# Reading a minibinder's interface with Treponema GrdX

The starting design was a 63-residue minibinder against the GrdX protein from Treponema; the target sequence may represent one domain of that protein. Every structure here was computed, and every statement about binding is a prediction drawn from a modeled interface, with nothing measured.

Target sequence: MIVTNNNLIPAPDIFVEGDYYSVLLQARDLVYEGHELLMHPLFASIRMLLSPVKTLILSDIKKSMKENENSLVIIGEAILKYKNLIKNRTCDFEHIDDYKILDLQLFNHAQSELGMSQKSGAFETDLIL

Starting binder: MSRMERRALRALDKAEKKGVFSEELIRALRRVVKFAIEEGFDNVEVIFDEDKDKLTVRIEKLN

Structure prediction before any mutation:
């Protein structure tokens, strides 16, 4: 399940009208429904730059609330961290085209890794391209 | 130019020469790396693993 506000992503399952925060909230709702996060919801390495775009991949298969505790914790913490990060800052819309290209590459990389390995709950905190 | 910026841009130059990444991606990374350094991030690293064709980008504020 592909959730994004990046118009460079082909054929998303959910296109979110809004900013990065809007994508996080959509992902949270899907995690509450039992979908598992298959990639990290924050760019830990580029927090200062505050990219306005994000693509997330969640599982198609739903888990029980107990089985999905890890994703619930991760998305909840990510939303709190993002809110604190943006409290005194704004997104960098001047480089939005650059962030769309980076986001697309990260999506392609994550999709390739998921296709080669069906590992649940594995996330990377660095920007790996 | 700082030593940190020089190292990061050299890694991007090596990745560009190998031709395994699009020119658009390399240009976007150069702009993002330069902007991060101008904004005062303490650690901006780019590592190109030539054997794996993998770029790792780390941008951190240490304080």
């Amino acid at each position: 399940m592909i959730v994004t506000n990046n118009n460079l992503i082909p054929a998303p399952d959910i296109f979110v009208e809004g900013d990065y925060y809007s994508v996080l909230l959509q992902a949270r709702d899907l995690v509450y429904e039992g979908h598992e996060l298959l990639m990290h919801p924050l760019f830990a390495s580029i927090r200062m730059l505050l990219s306005p775009v994000k693509t997330l991949i969640l599982s198609d298969i739903k888990k029980s609330m107990k089985e999905n505790e890890n994703s619930l914790v991760i998305i909840g913490e990510a939303i709190l961290k993002y809110k604190n990060l943006i409290k005194n800052r704004t997104c960098d819309f001047e480089h939005i085209d650059d962030y769309k290209i980076l986001d697309l590459q990260l999506f392609n990389h994550a999709q390739s890794e998921l296709g080669m390995s069906q590992k649940s709950g594995a996330f990377e905190t660095d920007l790996i391209l | 130019m700082s030593r940190m910026e020089r190292r990061a841009l050299r890694a991007l130059d090596k990745a560009e020469k190998k031709g395994v990444f699009s020119e658009e991606l390399i240009r976007a990374l150069r702009r993002v790396v330069k902007f991060a350094i101008e904004e005062g991030f303490d650690n901006v690293e780019v590592i190109f693993d030539e054997d794996k064709d993998k770029l790792t980008v780390r941008i951190e504020k240490l304080n």

The binder met the target with its second helix and second strand. Along the helix, binder Glu24, Leu25, Ala28, Leu29, Val32 and Phe35 lay against a target surface that included Asp92, His95, Asp98, Tyr99, Ile101, Leu102 and Gln105, while binder Arg31 formed a salt bridge with target Asp98.

The strand ran beside the target's C-terminal tail. Binder Leu55 and Val57 made backbone hydrogen bonds with target Leu129 and Leu127, respectively, and binder Arg58 paired with target Asp126. Each candidate was built on the running best and compared with it, beginning with this design.

## Candidate 1: L55S

Binding with L55S was predicted to worsen sharply. Binder Leu55 had hydrogen-bonded to target Leu129 through the backbone, and with serine no reliable placement emerged. Serine keeps those backbone atoms, so the cause may have been the loss of a hydrophobic side chain that steadied the strand.

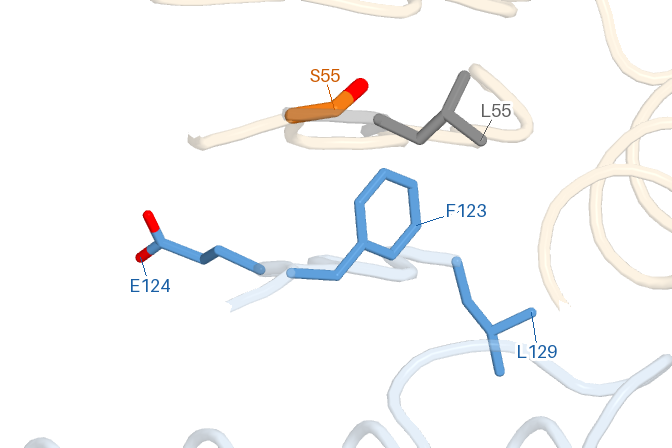
L55S near target Phe123, Glu124 and Leu129, with the old side chain gray, the new one orange and target residues blue. Each close-up shows one of several predicted models, with close polar atoms joined by dashes; the text goes by what most predictions agree on, which may be fewer bonds.

## Candidate 2: L25Q

The short version for L25Q: likely much worse binding. Binder Leu25, on the helix, had rested against target Ile101 and Gln105, whereas the glutamine variant had no dependable pose. An amide is costly to bury without hydrogen-bond partners, and Ile101's side chain offers none.

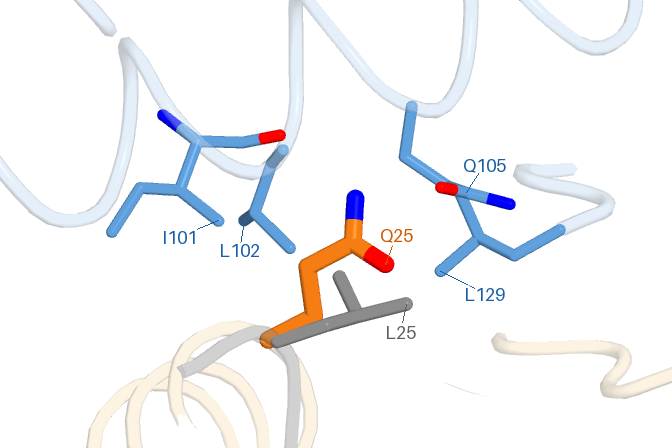
L25Q laid onto the earlier pose, beside target Ile101, Leu102, Gln105 and Leu129.

## Candidate 3: L25N

Taken on its own, L25N appeared to disfavor predicted binding strongly. Leucine's contacts with target Ile101 and Gln105 again gave way to an uncertain complex. Asparagine is close to leucine in size but polar and a poorer helix former, so matching size was apparently not enough.

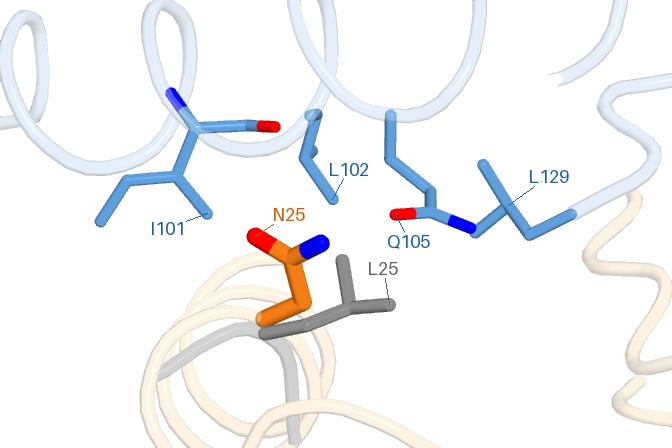
L25N superimposed on the earlier pose, with target Ile101, Leu102, Gln105 and Leu129.

## Candidate 4: L25I

The way I see it, L25I was a large loss for predicted binding. Isoleucine preserved the hydrophobic character that had faced target Ile101 and Gln105, yet the binder could not be placed with confidence. Its branch sits next to the backbone, which suggests that shape mattered here as well as polarity.

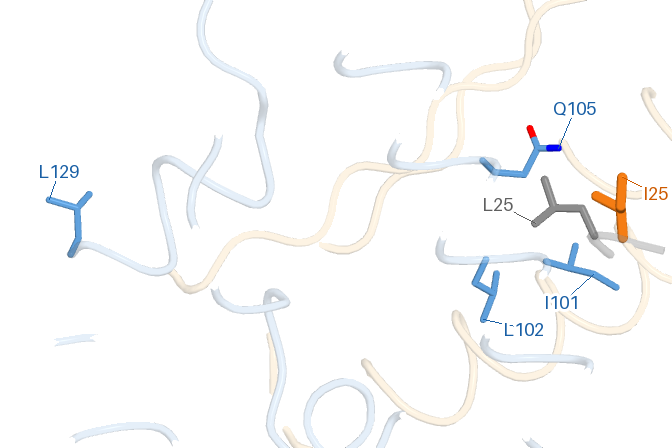
L25I among target Ile101, Leu102, Gln105 and Leu129.

## Candidate 5: L25Y

L25Y was predicted to weaken binding to the target greatly. A ring tipped with a hydroxyl replaced the leucine beside target Ile101 and Gln105, and no trustworthy pose resulted. This candidate alone could not distinguish the effect of the ring from that of the hydroxyl.

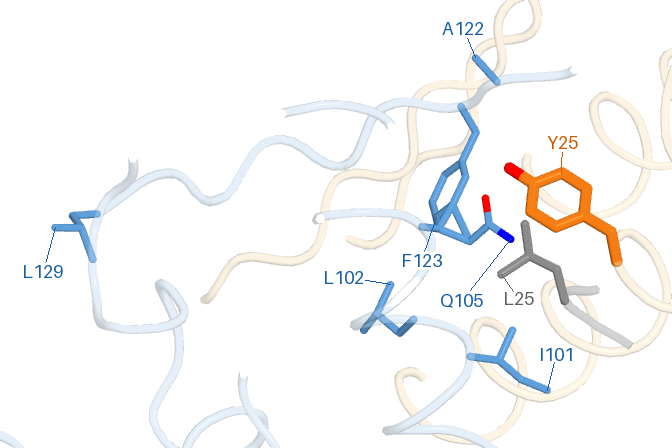
L25Y with target Ile101, Leu102, Gln105, Ala122, Phe123 and Leu129.

## Candidate 6: V57F

Honestly, the V57F mutant looked like a long step backward in the model. Binder Val57 had both touched target Leu127 and hydrogen-bonded to its backbone, but phenylalanine left the docking unresolved. Valine is compact and well suited to strands, and a ring may have crowded the pairing.

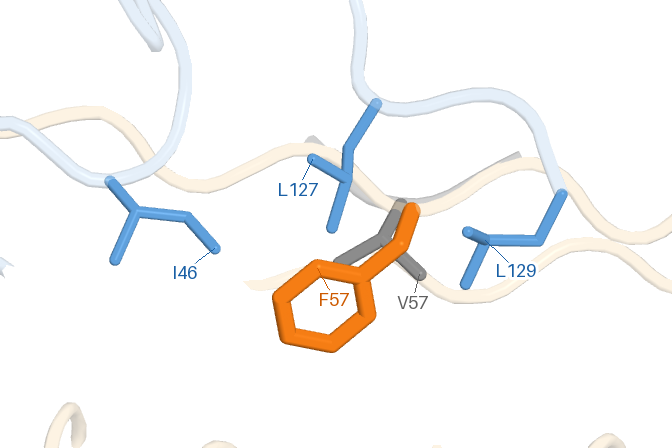
V57F laid onto the earlier pose, near target Ile46, Leu127 and Leu129.

## Candidate 7: R30K/V32M/F35W

Binding with R30K/V32M/F35W was predicted to worsen. On the binder helix, Arg30 had no lasting target contact, Val32 met target Tyr99, and Phe35 met target Asp92 and His95. The variant found no convincing placement. Enlarging both contact residues may have spoiled the fit, though no single change could be blamed.

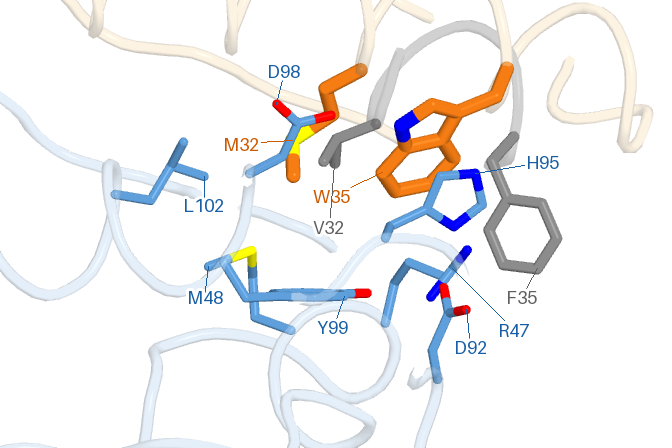
V32M and F35W facing target Arg47, Met48, Asp92, His95, Asp98, Tyr99 and Leu102.

## Candidate 8: F35K

The short version for F35K: likely worse binding. Lysine might in principle have paired with target Asp92, but the modeled pose became unreliable. Binder Phe35 had laid a broad, rigid face against Asp92 and His95, which a flexible charged chain probably could not reproduce.

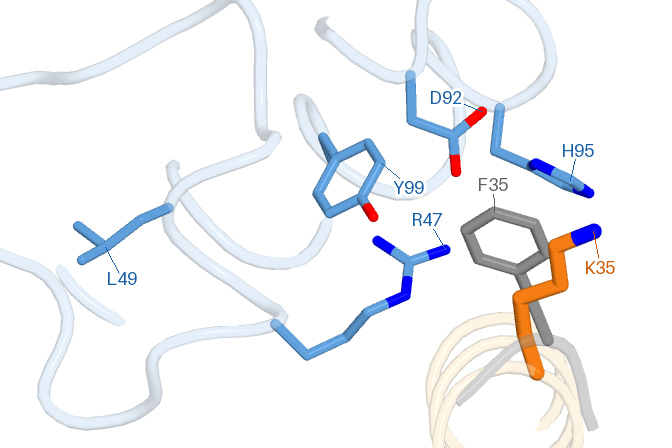
F35K beside target Arg47, Leu49, Asp92, His95 and Tyr99.

## Candidate 9: E39Y

Taken on its own, E39Y appeared to count heavily against predicted binding. Binder Glu39, toward the end of the helix, had made no persistent contact with the target, yet tyrosine there left the complex poorly defined. The contacts did not explain this result.

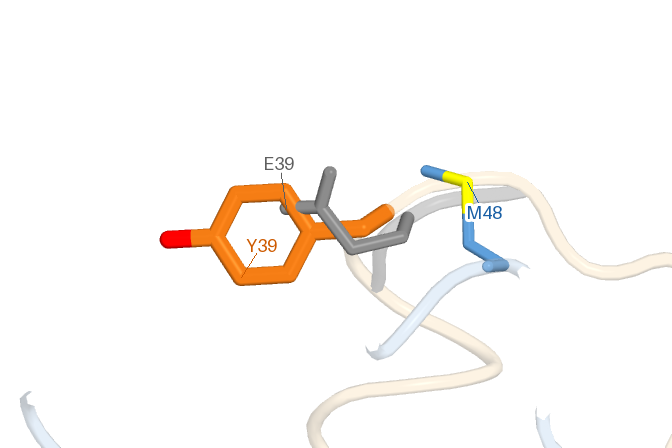
E39Y superimposed on the earlier pose, near target Met48.

## Candidate 10: L29Y/F41Q/L55M

The way I see it, L29Y/F41Q/L55M was a loss for modeled binding. Binder Leu29 had nestled against target Leu102 and Leu129, loop residue Phe41 had grazed target Arg47, and Leu55 had paired with the tail. No clear pose remained. A hydroxyl among leucines was a plausible liability, but the changes were not separated.

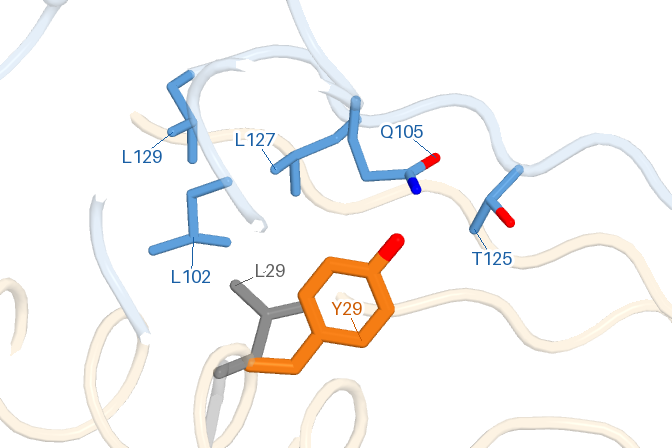
L29Y with target Leu102, Gln105, Thr125, Leu127 and Leu129.

## Candidate 11: L25F

L25F was predicted to strengthen binding to the target greatly, and it became the running best. Where binder Leu25 had touched target Ile101 and Gln105, Phe25 reached Leu102, Gln105 and Phe123.

The pose shifted too. Binder Phe21 gained contacts with target Gly121 and Ala122, binder Leu29 reached target Phe123, and binder Lys54 left target Ile128. The strand now paired further from the tail's end, with binder Val57 hydrogen-bonded to target Glu124 and Asp126.

The ring seemed to complete a hydrophobic cluster joining the target's helix and tail. That reading fits the earlier changes here: the amides were polar, isoleucine lacked the reach and flat face, and tyrosine would have brought a hydroxyl into the cluster.

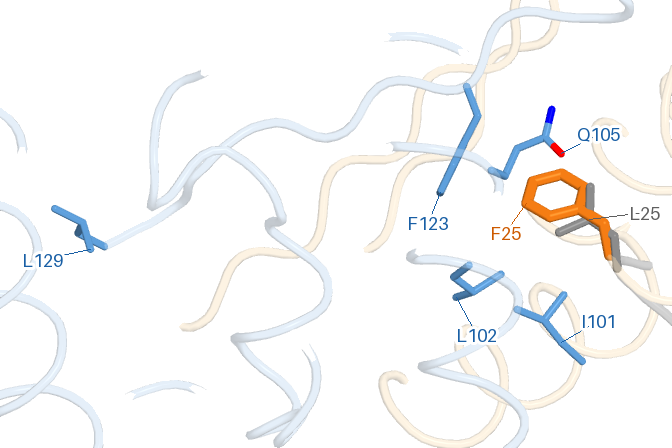
L25F among target Ile101, Leu102, Gln105, Phe123 and Leu129.

## Candidate 12: L29K/D53V/E60A

Honestly, the L29K/D53V/E60A mutant looked like a major setback for predicted binding. Binder Leu29 had sat against target Leu102 and Phe123. On the strand, Asp53 had bonded to target Ala122 through the backbone, and Glu60 had touched target Ile128. The variant lost its well-defined placement. Burying lysine in the hydrophobic cluster was the likeliest cause, although it was not tested alone.

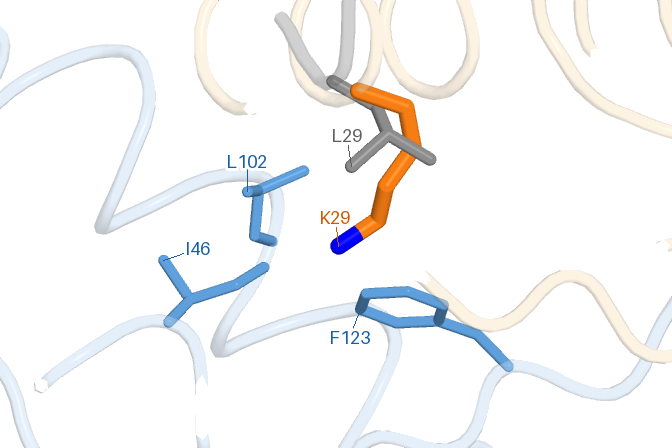
L29K laid onto the earlier pose, with target Ile46, Leu102 and Phe123.

## Candidate 13: A28E/L29F/F41P

Binding with A28E/L29F/F41P was expected to worsen severely. Binder Ala28 had fitted against target Asp98 and Ile101, Leu29 against Leu102 and Phe123, and Phe41 against Met48 and Leu49. No credible pose replaced that arrangement. Glutamate could have repelled Asp98, phenylalanine could have overfilled the cluster, and proline could have distorted the loop.

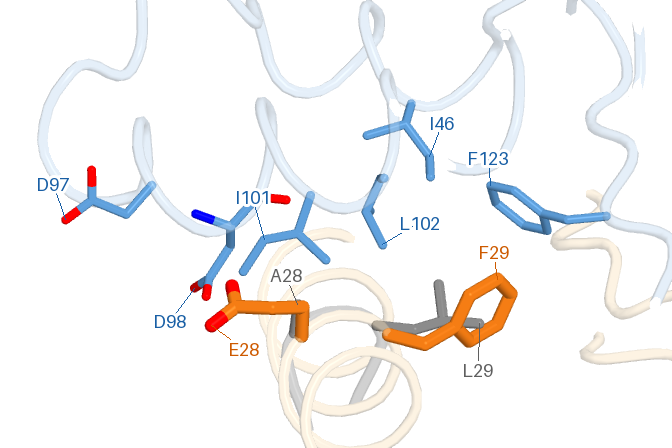
A28E and L29F superimposed on the earlier pose, near target Ile46, Asp97, Asp98, Ile101, Leu102 and Phe123.

## Candidate 14: A36I/V57M/I59H

The short version for A36I/V57M/I59H: likely far worse binding. Binder residue 36 moved from target Leu49 to Arg47. Met57 kept the backbone bonds to target Glu124 and Asp126 but traded Phe123 for Met48 and Thr125. His59 left target Leu49 for Ser45 and Leu127, hydrogen-bonding to Ser45 and to the backbones of Asp126 and Ile128.

Binder Phe35 and Phe41 also lost target Leu49, and Phe41 picked up Arg47. The new hydrogen bonds apparently could not repay the lost hydrophobic cover around Leu49.

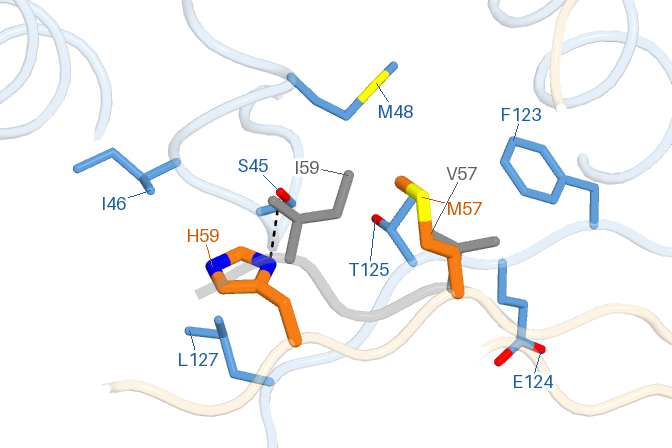
V57M and I59H with target Ser45, Ile46, Met48, Phe123, Glu124, Thr125 and Leu127.

## Candidate 15: F41M/I47T/T56I

Taken as a set, F41M/I47T/T56I appeared to favor predicted binding, and these changes joined L25F in the running best. Binder Met41 kept the contact with target Met48 but gave up Leu49. Binder position 47, on the first strand, had no regular target contact before or after. Ile56 brushed target Glu124 and Asp126, where threonine had brushed only Glu124.

These small differences did not readily explain the gain. Methionine's flexibility may have suited the loop, but no change earned individual credit.

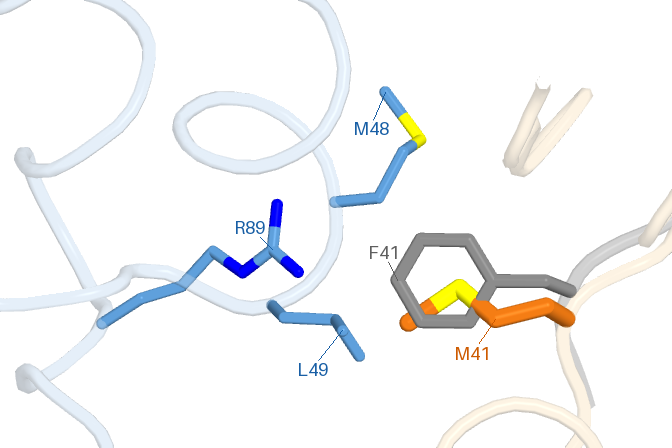
F41M beside target Met48, Leu49 and Arg89.

## Candidate 16: F35W/D53N/E60R

The way I see it, F35W/D53N/E60R was a heavy loss for computed binding. Binder Trp35 kept target His95 but exchanged Leu49 and Asp92 for Arg47. Asn53 retained the backbone bond to target Ala122, and Arg60 stayed against target Ile128.

Elsewhere, binder Val32 lost target Tyr99 and Leu102, and Ala36 lost Leu49. Binder Phe21 reached target Gln105 and Glu39 formed a salt bridge with target Arg47, without making up the difference. The larger indole may have levered the helix away, though it came with other changes.

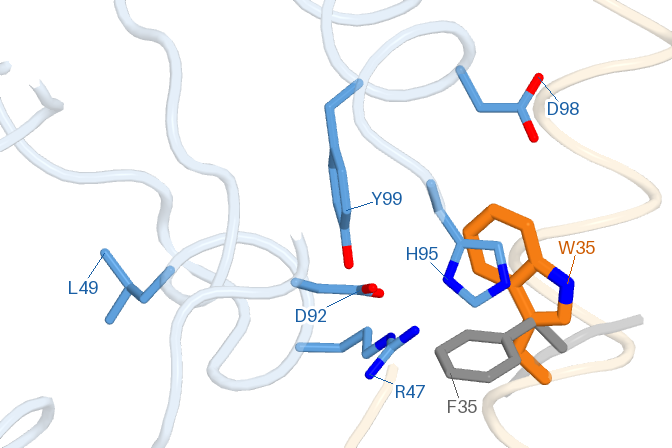
F35W among target Arg47, Leu49, Asp92, His95, Asp98 and Tyr99.

## Candidate 17: V32M/K54Q/I56T

V32M/K54Q/I56T was predicted to weaken binding to the target. Binder Met32 kept target Tyr99 but left Leu102 for His95 and Asp98. Gln54 still touched target Ala122, while a hydrogen bond replaced the salt bridge to Glu124. Restored Thr56 only skimmed Glu124.

Binder Phe21 gained target Gln105, but Phe25 lost Ile101, Phe35 lost Asp92 and Ile59 lost Leu49. Looser packing and the missing charge pair could both have contributed.

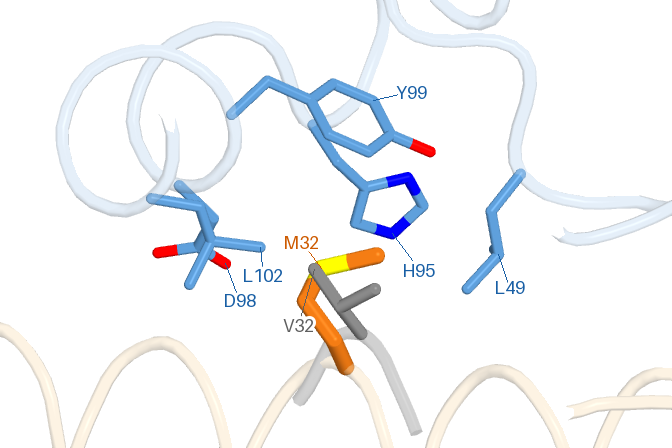
V32M with target Leu49, His95, Asp98, Tyr99 and Leu102.

## What the predictions favor for GrdX

The best design overall was candidate 15, carrying L25F/F41M/I47T/T56I. Its interface was modeled with confidence, and its predicted binding was far better than the start's.

Final binder: MSRMERRALRALDKAEKKGVFSEEFIRALRRVVKFAIEEGMDNVEVTFDEDKDKLIVRIEKLN

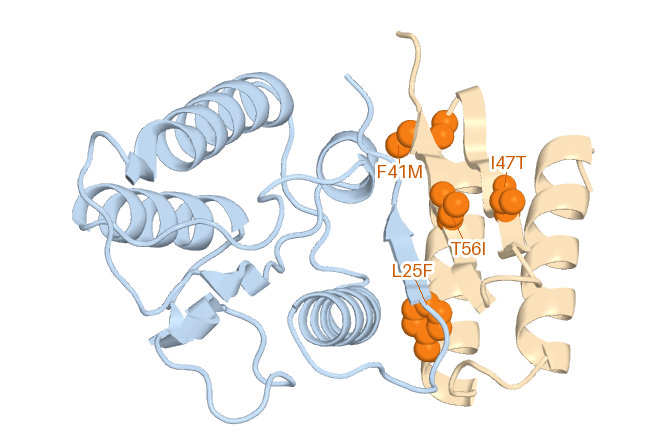
The whole final complex, with the target pale blue, the binder pale orange and side chains that differ from the start as orange spheres.

The predictions favor a hydrophobic helix face beside a strand that pairs with the target's tail. The clearest preference is for phenylalanine at binder position 25, against target Ile101, Leu102, Gln105 and Phe123. Around it, the favored design keeps a small Ala28, a nonpolar Leu29 and a compact Val32. Binder Phe35, Ala36 and Ile59 cover target Leu49, and binder Met41 meets target Met48.

On the strand, binder Asp53, Leu55 and Val57 make backbone bonds along target Ala122, Glu124 and Asp126. Positive side chains answer the target's acids: binder Arg31 with Asp98, Lys54 with Glu124 and Arg58 with Asp126.

The predictions argue against amides, isoleucine or tyrosine at binder position 25, serine at 55, phenylalanine at 57, lysine at 35 and tyrosine at 39, all tried in the starting design. Less certainly, because the changes came in groups, they disfavor charge at 28 or 29, extra bulk at 29, 32, 35 or 36, and trading the cover over target Leu49 for polar contacts.